The target is an Hpt domain-containing protein from Rhodobacterales, possibly a single domain of the full protein. Its binding site is a helical surface of hydrophobic, polar and charged side chains.

Target sequence: MIDWDRVTRLRDDVGEDAFAEVKDMFVVETERVLSQFAAGGSGQWEEDFHSLKSSALNMGFEEVARLCQDAELRARTGAAGPADAAAVTASFKASMAAFEQGLAP

Starting binder, a 64-residue minibinder: MSLRRVLKRILEILEEKNGKLSEAQEKQFLEEAEKYVKENGIDPYDFVELAVAALKIYLRLRAQ

Here is the predicted structure of the unmutated complex.
């Protein structure tokens, strides 16, 4: 679900305060993109899943990244749809819960 | 999606939470961020990597 080695490396690279800001921006942007999928998508499914995959990898959200990669591949053939968005959304919510528990004492 | 649009989005998020830059500083932010991203080969699809770079520029301008 979460690649904690990657999380630690990002946090060490940018510092605690910057990491908190980057995490907040990642959450805001990810939630915005996912809500667009729920509203019927932006028309750019492949691009959106590709971007989410890249961001998720950097934040250590490895399950989200895997699901985004699967959805991106399906989008290339026009086969991506609401089920892909729902899977990524569910994974993101579960991953956020695990992430917050792992960060908090 | 263009790099400039993503950077404007990042700026909007930062300004809402951390304070608004002047119009001149917003222009400087976009110019500096685009230059940095292109010079360092940062993937314009990687929101997190863009946010890291953009945050540093925003904080420096905010401190002026």
């Amino acid at each position: 679900m979460i690649d904690w080695d990657r999380v630690t490396r990002l946090r060490d690279d940018v510092g605690e305060d910057a990491f908190a800001e980057v995490k907040d921006m990642f959450v805001v942007e990810t939630e915005r993109v996912l809500s667009q999928f729920a509203a019927g998508g932006s028309g750019q499914w492949e691009e959106d899943f590709h971007s989410l995959k890249s961001s998720a990898l950097n934040m250590g959200f490895e399950e989200v990244a895997r699901l985004c990669q699967d959805a991106e591949l399906r989008a290339r053939t026009g086969a991506a749809g609401p089920a892909d968005a729902a899977a990524v959304t569910a994974s993101f919510k579960a991953s956020m819960a695990a992430f917050e528990q792992g960060l908090a004492p | 999606m263009s790099l400039r649009r993503v950077l404007k989005r990042i700026l909007e998020i930062l300004e809402e939470k951390n304070g608004k830059l002047s119009e001149a500083q917003e222009k400087q932010f976009l110019e500096e961020a685009e230059k940095y991203v292109k010079e360092n080969g940062i993937d314009p699809y990687d929101f997190v990597e863009l946010a890291v770079a953009a945050l540093k520029i925003y904080l420096r301008l905010r401190a002026q």

The site includes the target's nonpolar V14, A18, V22, M25, F26, V28 and M59, acidic E21, D24, E29 and E47, basic R32, and polar H50, S51, S54, S55 and N58. All structures and binding outcomes here are computer predictions, not measurements. Each mutant is compared with its parent, the best design up to that point.

## V48R and L55D

In the binder's third helix, V48 rests against target F26, S55, N58 and M59, and L55 against target A18 and E21. Do V48R and L55D together give the target a stronger partner?

No, a far weaker one is predicted. The mutant cannot be placed reliably on the target. Putting charges against largely uncharged surface is probably costly, though the two effects cannot be separated.

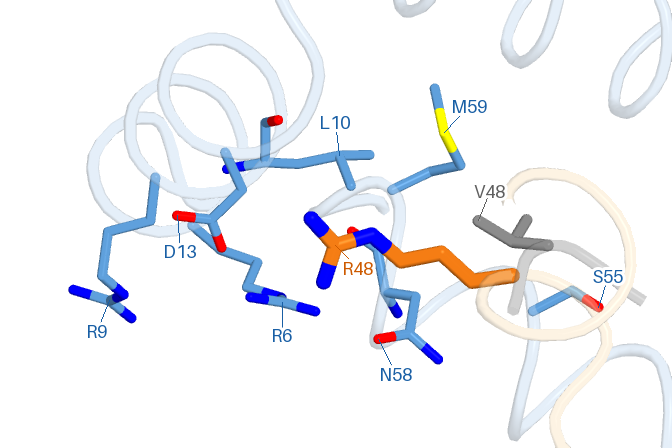
V48R, overlaid on the parent's pose near target S55, N58 and M59, with the old side chain gray, the new one orange and target residues blue. Each close-up shows one of several predicted models, with close polar atoms joined by dashes; the text follows the consensus of the predictions, so the two can differ.

## F47Q

Binder F47, also in the third helix, lies against target M25, F26 and E29, and its backbone hydrogen-bonds to target S55. Is F47Q neutral for binding?

No, it is predicted to be highly detrimental. No dependable binding arrangement emerges, which suggests that a polar amide cannot replace the ring's broad hydrophobic face.

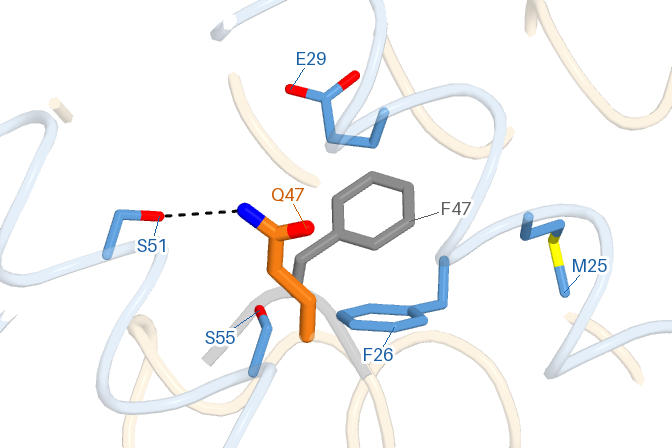
F47Q beside target M25, F26, E29 and S55.

## N18S

N18, in the binder's first helix, hydrogen-bonds to target E21. Does N18S reduce the binder's hold?

No, the modelled hold is about the same, and the parent stays. Serine only grazes E21, and binder K17 stops packing against that glutamate, so these contacts appear to contribute little.

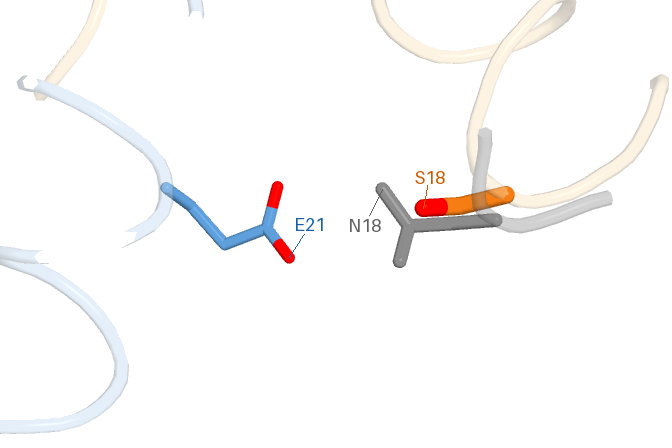
N18S beside target E21.

## F47D

The parent's F47 ring covers target M25, F26 and E29. Does F47D make a stronger partner?

No, the prediction is a much weaker one, with no clear docking position. Aspartate removes the ring and probably adds repulsion from target E29.

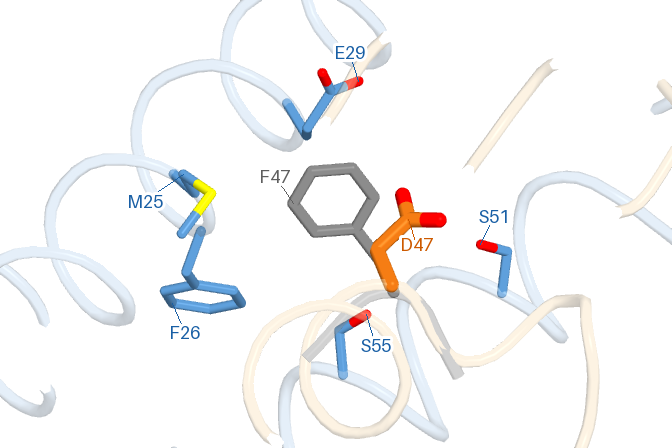
F47D with target M25, F26, E29 and S55.

## I13M

I13, in the binder's first helix, touches target M25 and V28. Is I13M a neutral change?

No, it is predicted to be beneficial, and this mutant becomes the parent. Methionine keeps both contacts and also reaches target E29, while binder D46 gains packing against target N58. The longer, flexible chain probably follows the target helix more closely.

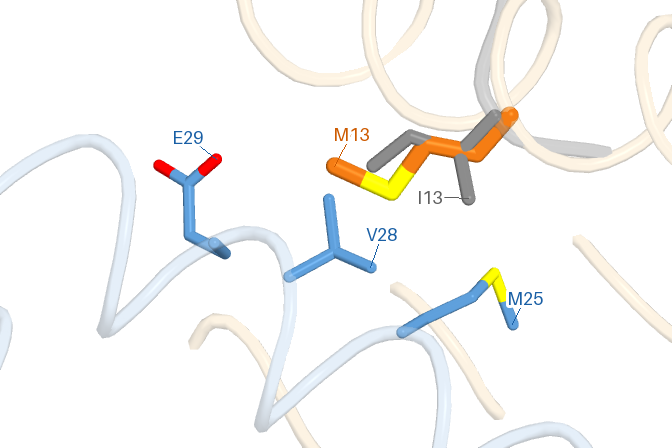
I13M against target M25, V28 and E29.

## R9K and V48L

Binder R9, in the first helix, forms a salt bridge with target E29 and lies against the like-charged target R32. Binder V48 meets target F26, S55, N58 and M59. Do R9K and V48L loosen the hold?

Yes, the computed hold is greatly reduced. Lysine keeps the salt bridge, but leucine trades target F26 for V22. Binder M1 loses its backbone hydrogen bond to target E47, and binder D46 its packing on target N58. Leucine may fit poorly, although lysine could share the blame.

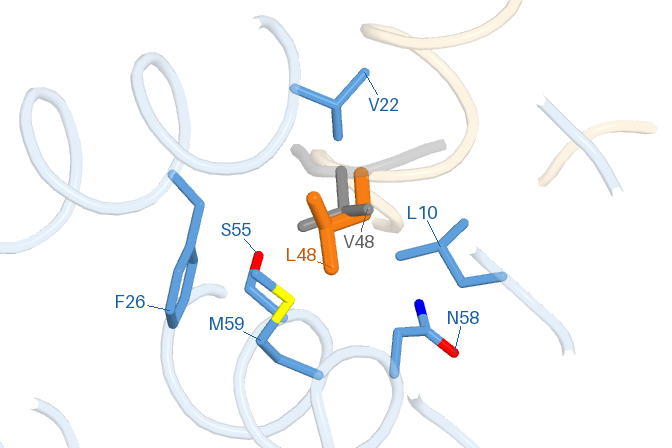
V48L among target V22, F26, S55, N58 and M59.

## V48Y

Binder V48 again starts among target F26, S55, N58 and M59. Does V48Y alone give the target a stronger partner?

No, a far weaker one is expected. Tyrosine leaves target F26 and S55 for L10 and V22, and the contacts gained with I13M disappear. The ring seems too large for the space valine fills.

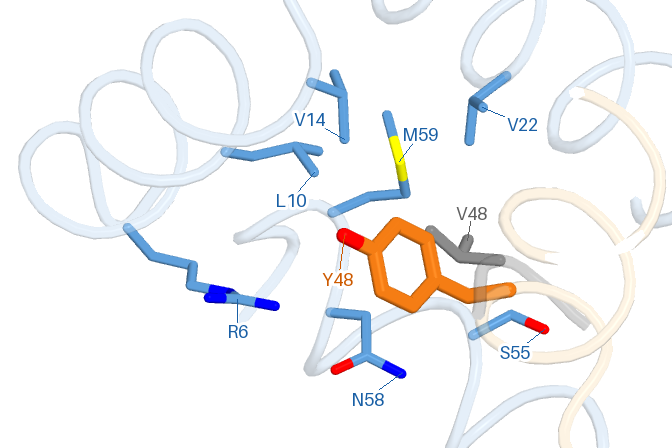
V48Y among target L10, V22, N58 and M59.

## F47L and A51V

Binder F47 contacts target M25, F26 and E29, while A51, one helical turn along, only brushes target V22 and M25. Is pairing F47L with A51V neutral?

No, it is strongly detrimental in the prediction. Leucine retains only target M25, and valine presses on target V22. Binder M13, L14 and D46 also lose packing. Shrinking one side chain while enlarging its neighbour may shift the binder, but neither effect is isolated.

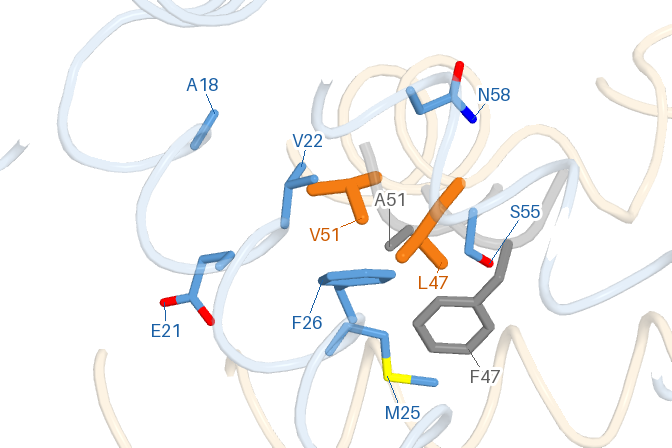
F47L and A51V near target V22, M25 and F26.

## F47N

With M13 in the parent, binder F47 still sits on target M25, F26 and E29. Does F47N weaken the hold?

Yes, the predicted hold drops sharply. Asparagine makes a backbone hydrogen bond to target S55 but none of the ring's packing, and binder M13 slips off target E29. As with glutamine and aspartate, lost hydrophobic surface is the likely cause.

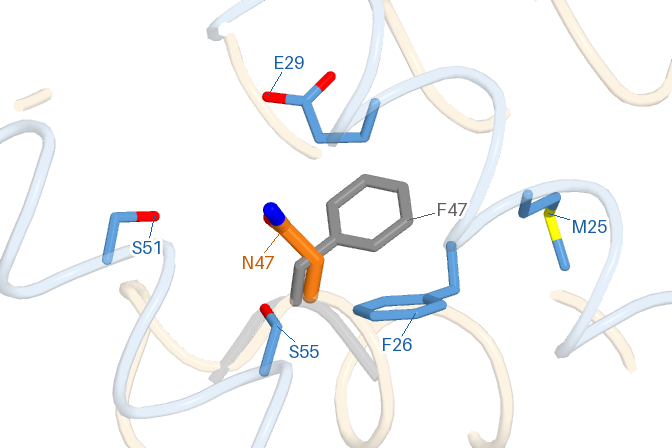
F47N beside target M25, F26, E29 and S55.

## V52I

V52, in the binder's third helix, touches target V14 and V22. Does V52I make a stronger partner than the parent?

Yes, a stronger partner is predicted, and V52I is carried forward. Isoleucine touches the same residues, so no new contact explains the gain. Its extra carbon may fill this hydrophobic patch more snugly.

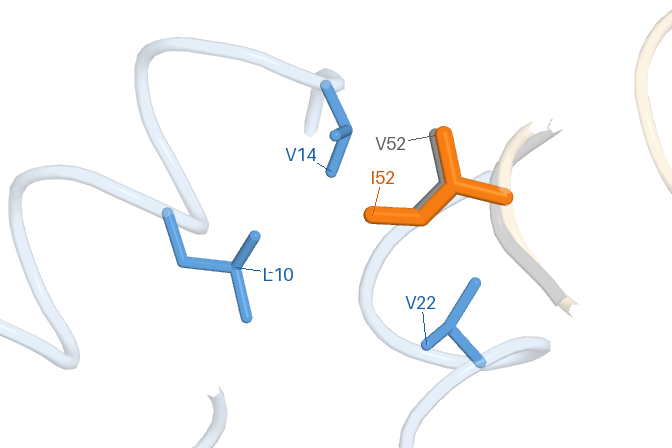
V52I near target L10, V14 and V22.

## M13L and Y45D

Binder M13 spans target M25, V28 and E29. Y45, in a binder loop, lies along target E47, H50 and S51, with a backbone hydrogen bond to S51. Are M13L and Y45D neutral together?

No, they are computed to be detrimental. Leucine keeps only target M25, and aspartate loses target E47 while preserving the hydrogen bond. Elsewhere, binder F47 and A51 gain contacts as D46 and L55 lose some. Shorter reach and repulsion from target E47 could both contribute.

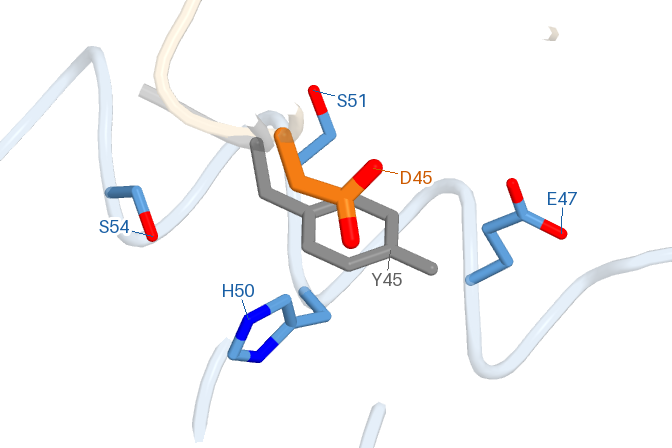
Y45D beside target E47, H50, S51 and S54.

## R9N

Binder R9 pairs with target E29 and leans on target R32. Does R9N reduce how well the binder holds on?

Yes, the modelled hold is reduced. Asparagine makes no lasting contact, and binder M13 also loses target E29. The salt bridge and packing apparently outweigh any repulsion between the two arginines.

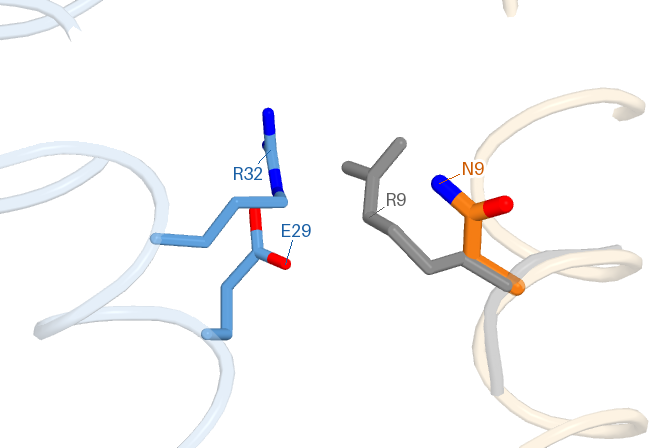
R9N near target E29 and R32.

## A51F and I52W

Binder A51 skims target V22 and M25, and binder I52 rests on target V14 and V22. Do A51F and I52W give the target a stronger partner?

No, a much weaker one is predicted, and its position on the target is uncertain. Two adjacent bulky rings probably crowd the interface, though either might be enough.

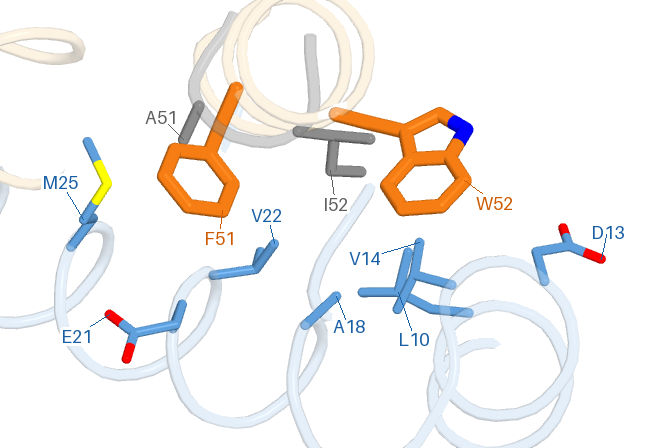
A51F and I52W near target V14, V22 and M25.

## M13L and V48N

Binder M13 touches target M25, V28 and E29, and binder V48 touches target F26, S55, N58 and M59. Is combining M13L with V48N neutral for binding?

No, the predicted effect is severely detrimental. Leucine misses target E29, asparagine keeps only target N58, and binder R9 no longer packs against target R32. Lost hydrophobic contact at binder position 48 is a plausible cause, but M13L may add to it.

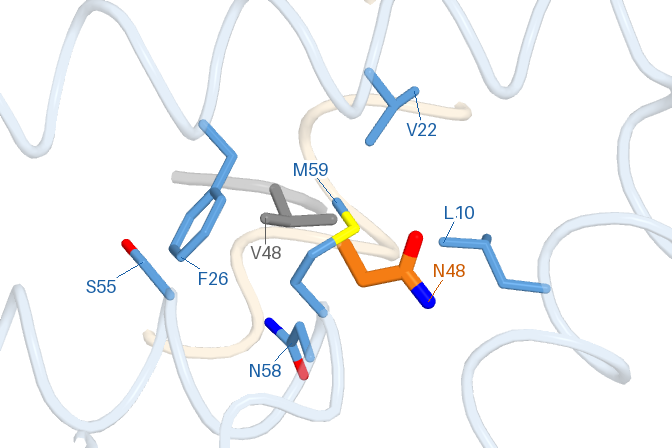
V48N among target F26, S55, N58 and M59.

## D46H and V48M

D46, in the binder's loop, touches target S54 and N58 and hydrogen-bonds to the latter. Binder V48 nestles against target F26, S55, N58 and M59. Do D46H and V48M loosen the hold?

Yes, the computed hold is weaker. Histidine loses target N58, and methionine exchanges target M59 for V22. Binder A51 and L55 gain target M25, while binder K17, Y45 and F47 lose some packing. The missing hydrogen bond, the longer side chain at position 48, or both may unsettle the fit.

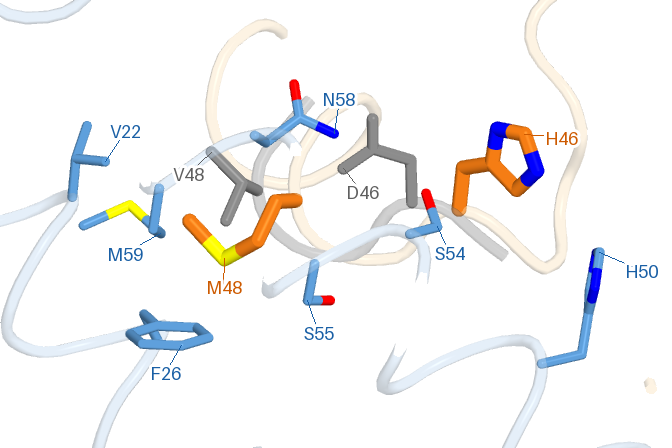
D46H and V48M near target V22, F26, S54, N58 and M59.

## I10M

I10, in the binder's first helix, makes only glancing contact with target M25. Does I10M make a stronger partner?

No, a roughly equivalent one is predicted, so the parent is kept. Methionine settles onto target M25, and binder V6, Y45 and F47 gain contacts. However, F47 loses target M25 and F26, and binder M13 loses target E29. The gains and losses seem to cancel.

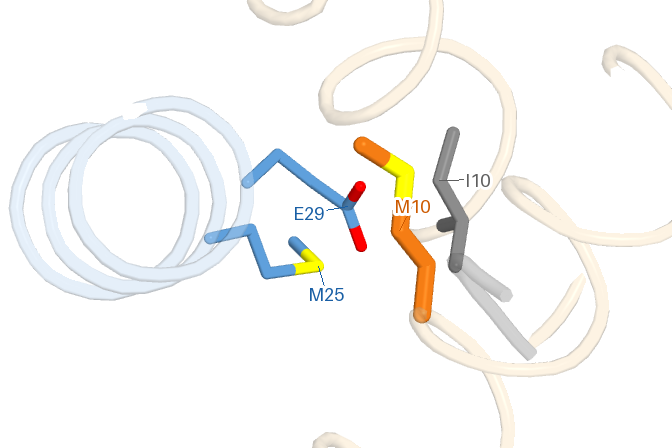
I10M beside target M25 and E29.

## M1S and Q25K

The backbone of binder M1 hydrogen-bonds to target E47, while Q25, in the binder's second helix, has no persistent target contact. Are M1S and Q25K neutral together?

No, they are predicted to be beneficial, and both are kept. Neither new residue touches the target consistently, so the contacts do not explain the gain, and neither substitution can be credited alone.

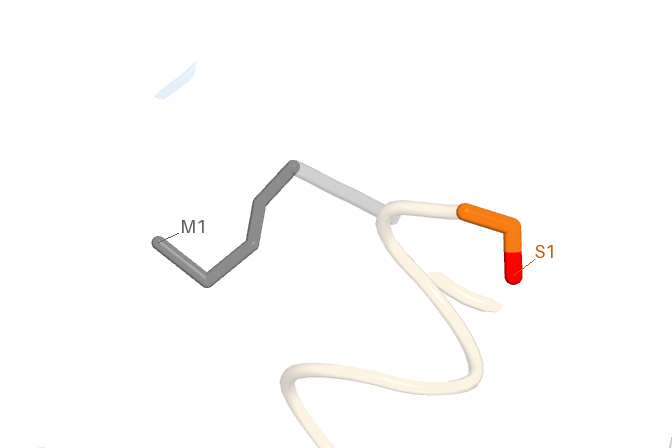
M1S, with the parent overlaid on the mutant's pose and no target residue close enough to draw.

## What the predictions favor

The best design carries M1S, I13M, Q25K and V52I. Its interface is modelled with confidence, and it is predicted to bind far better than the start.

Final sequence: SSLRRVLKRILEMLEEKNGKLSEAKEKQFLEEAEKYVKENGIDPYDFVELAIAALKIYLRLRAQ

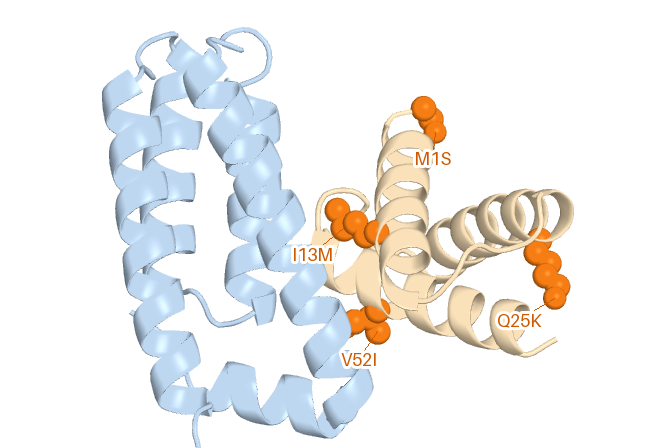
The final complex, with the target pale blue, the binder pale orange and side chains that differ from the start as orange spheres.

The predictions favor a closely fitted hydrophobic centre on the binder's third helix. That means phenylalanine at 47 against target M25 and F26, compact valine at 48 against target F26 and M59, and isoleucine at 52 against target V14 and V22. Alanine appears to suit position 51, though larger residues there are tested only alongside other substitutions.

On the binder's first helix, they favor methionine at 13, reaching across target M25, V28 and E29, and arginine at 9, pairing with E29. Position 18 tolerates serine, and position 10 methionine. Paired substitutions give less direct support for binder Y45 and D46 in the loop, and for S1 with K25.

The changes to avoid in the binder, by these predictions, are polar or charged residues at 47 and 48, extra bulk at 48, large rings at 51 and 52 together, and loss of the salt bridge to target E29.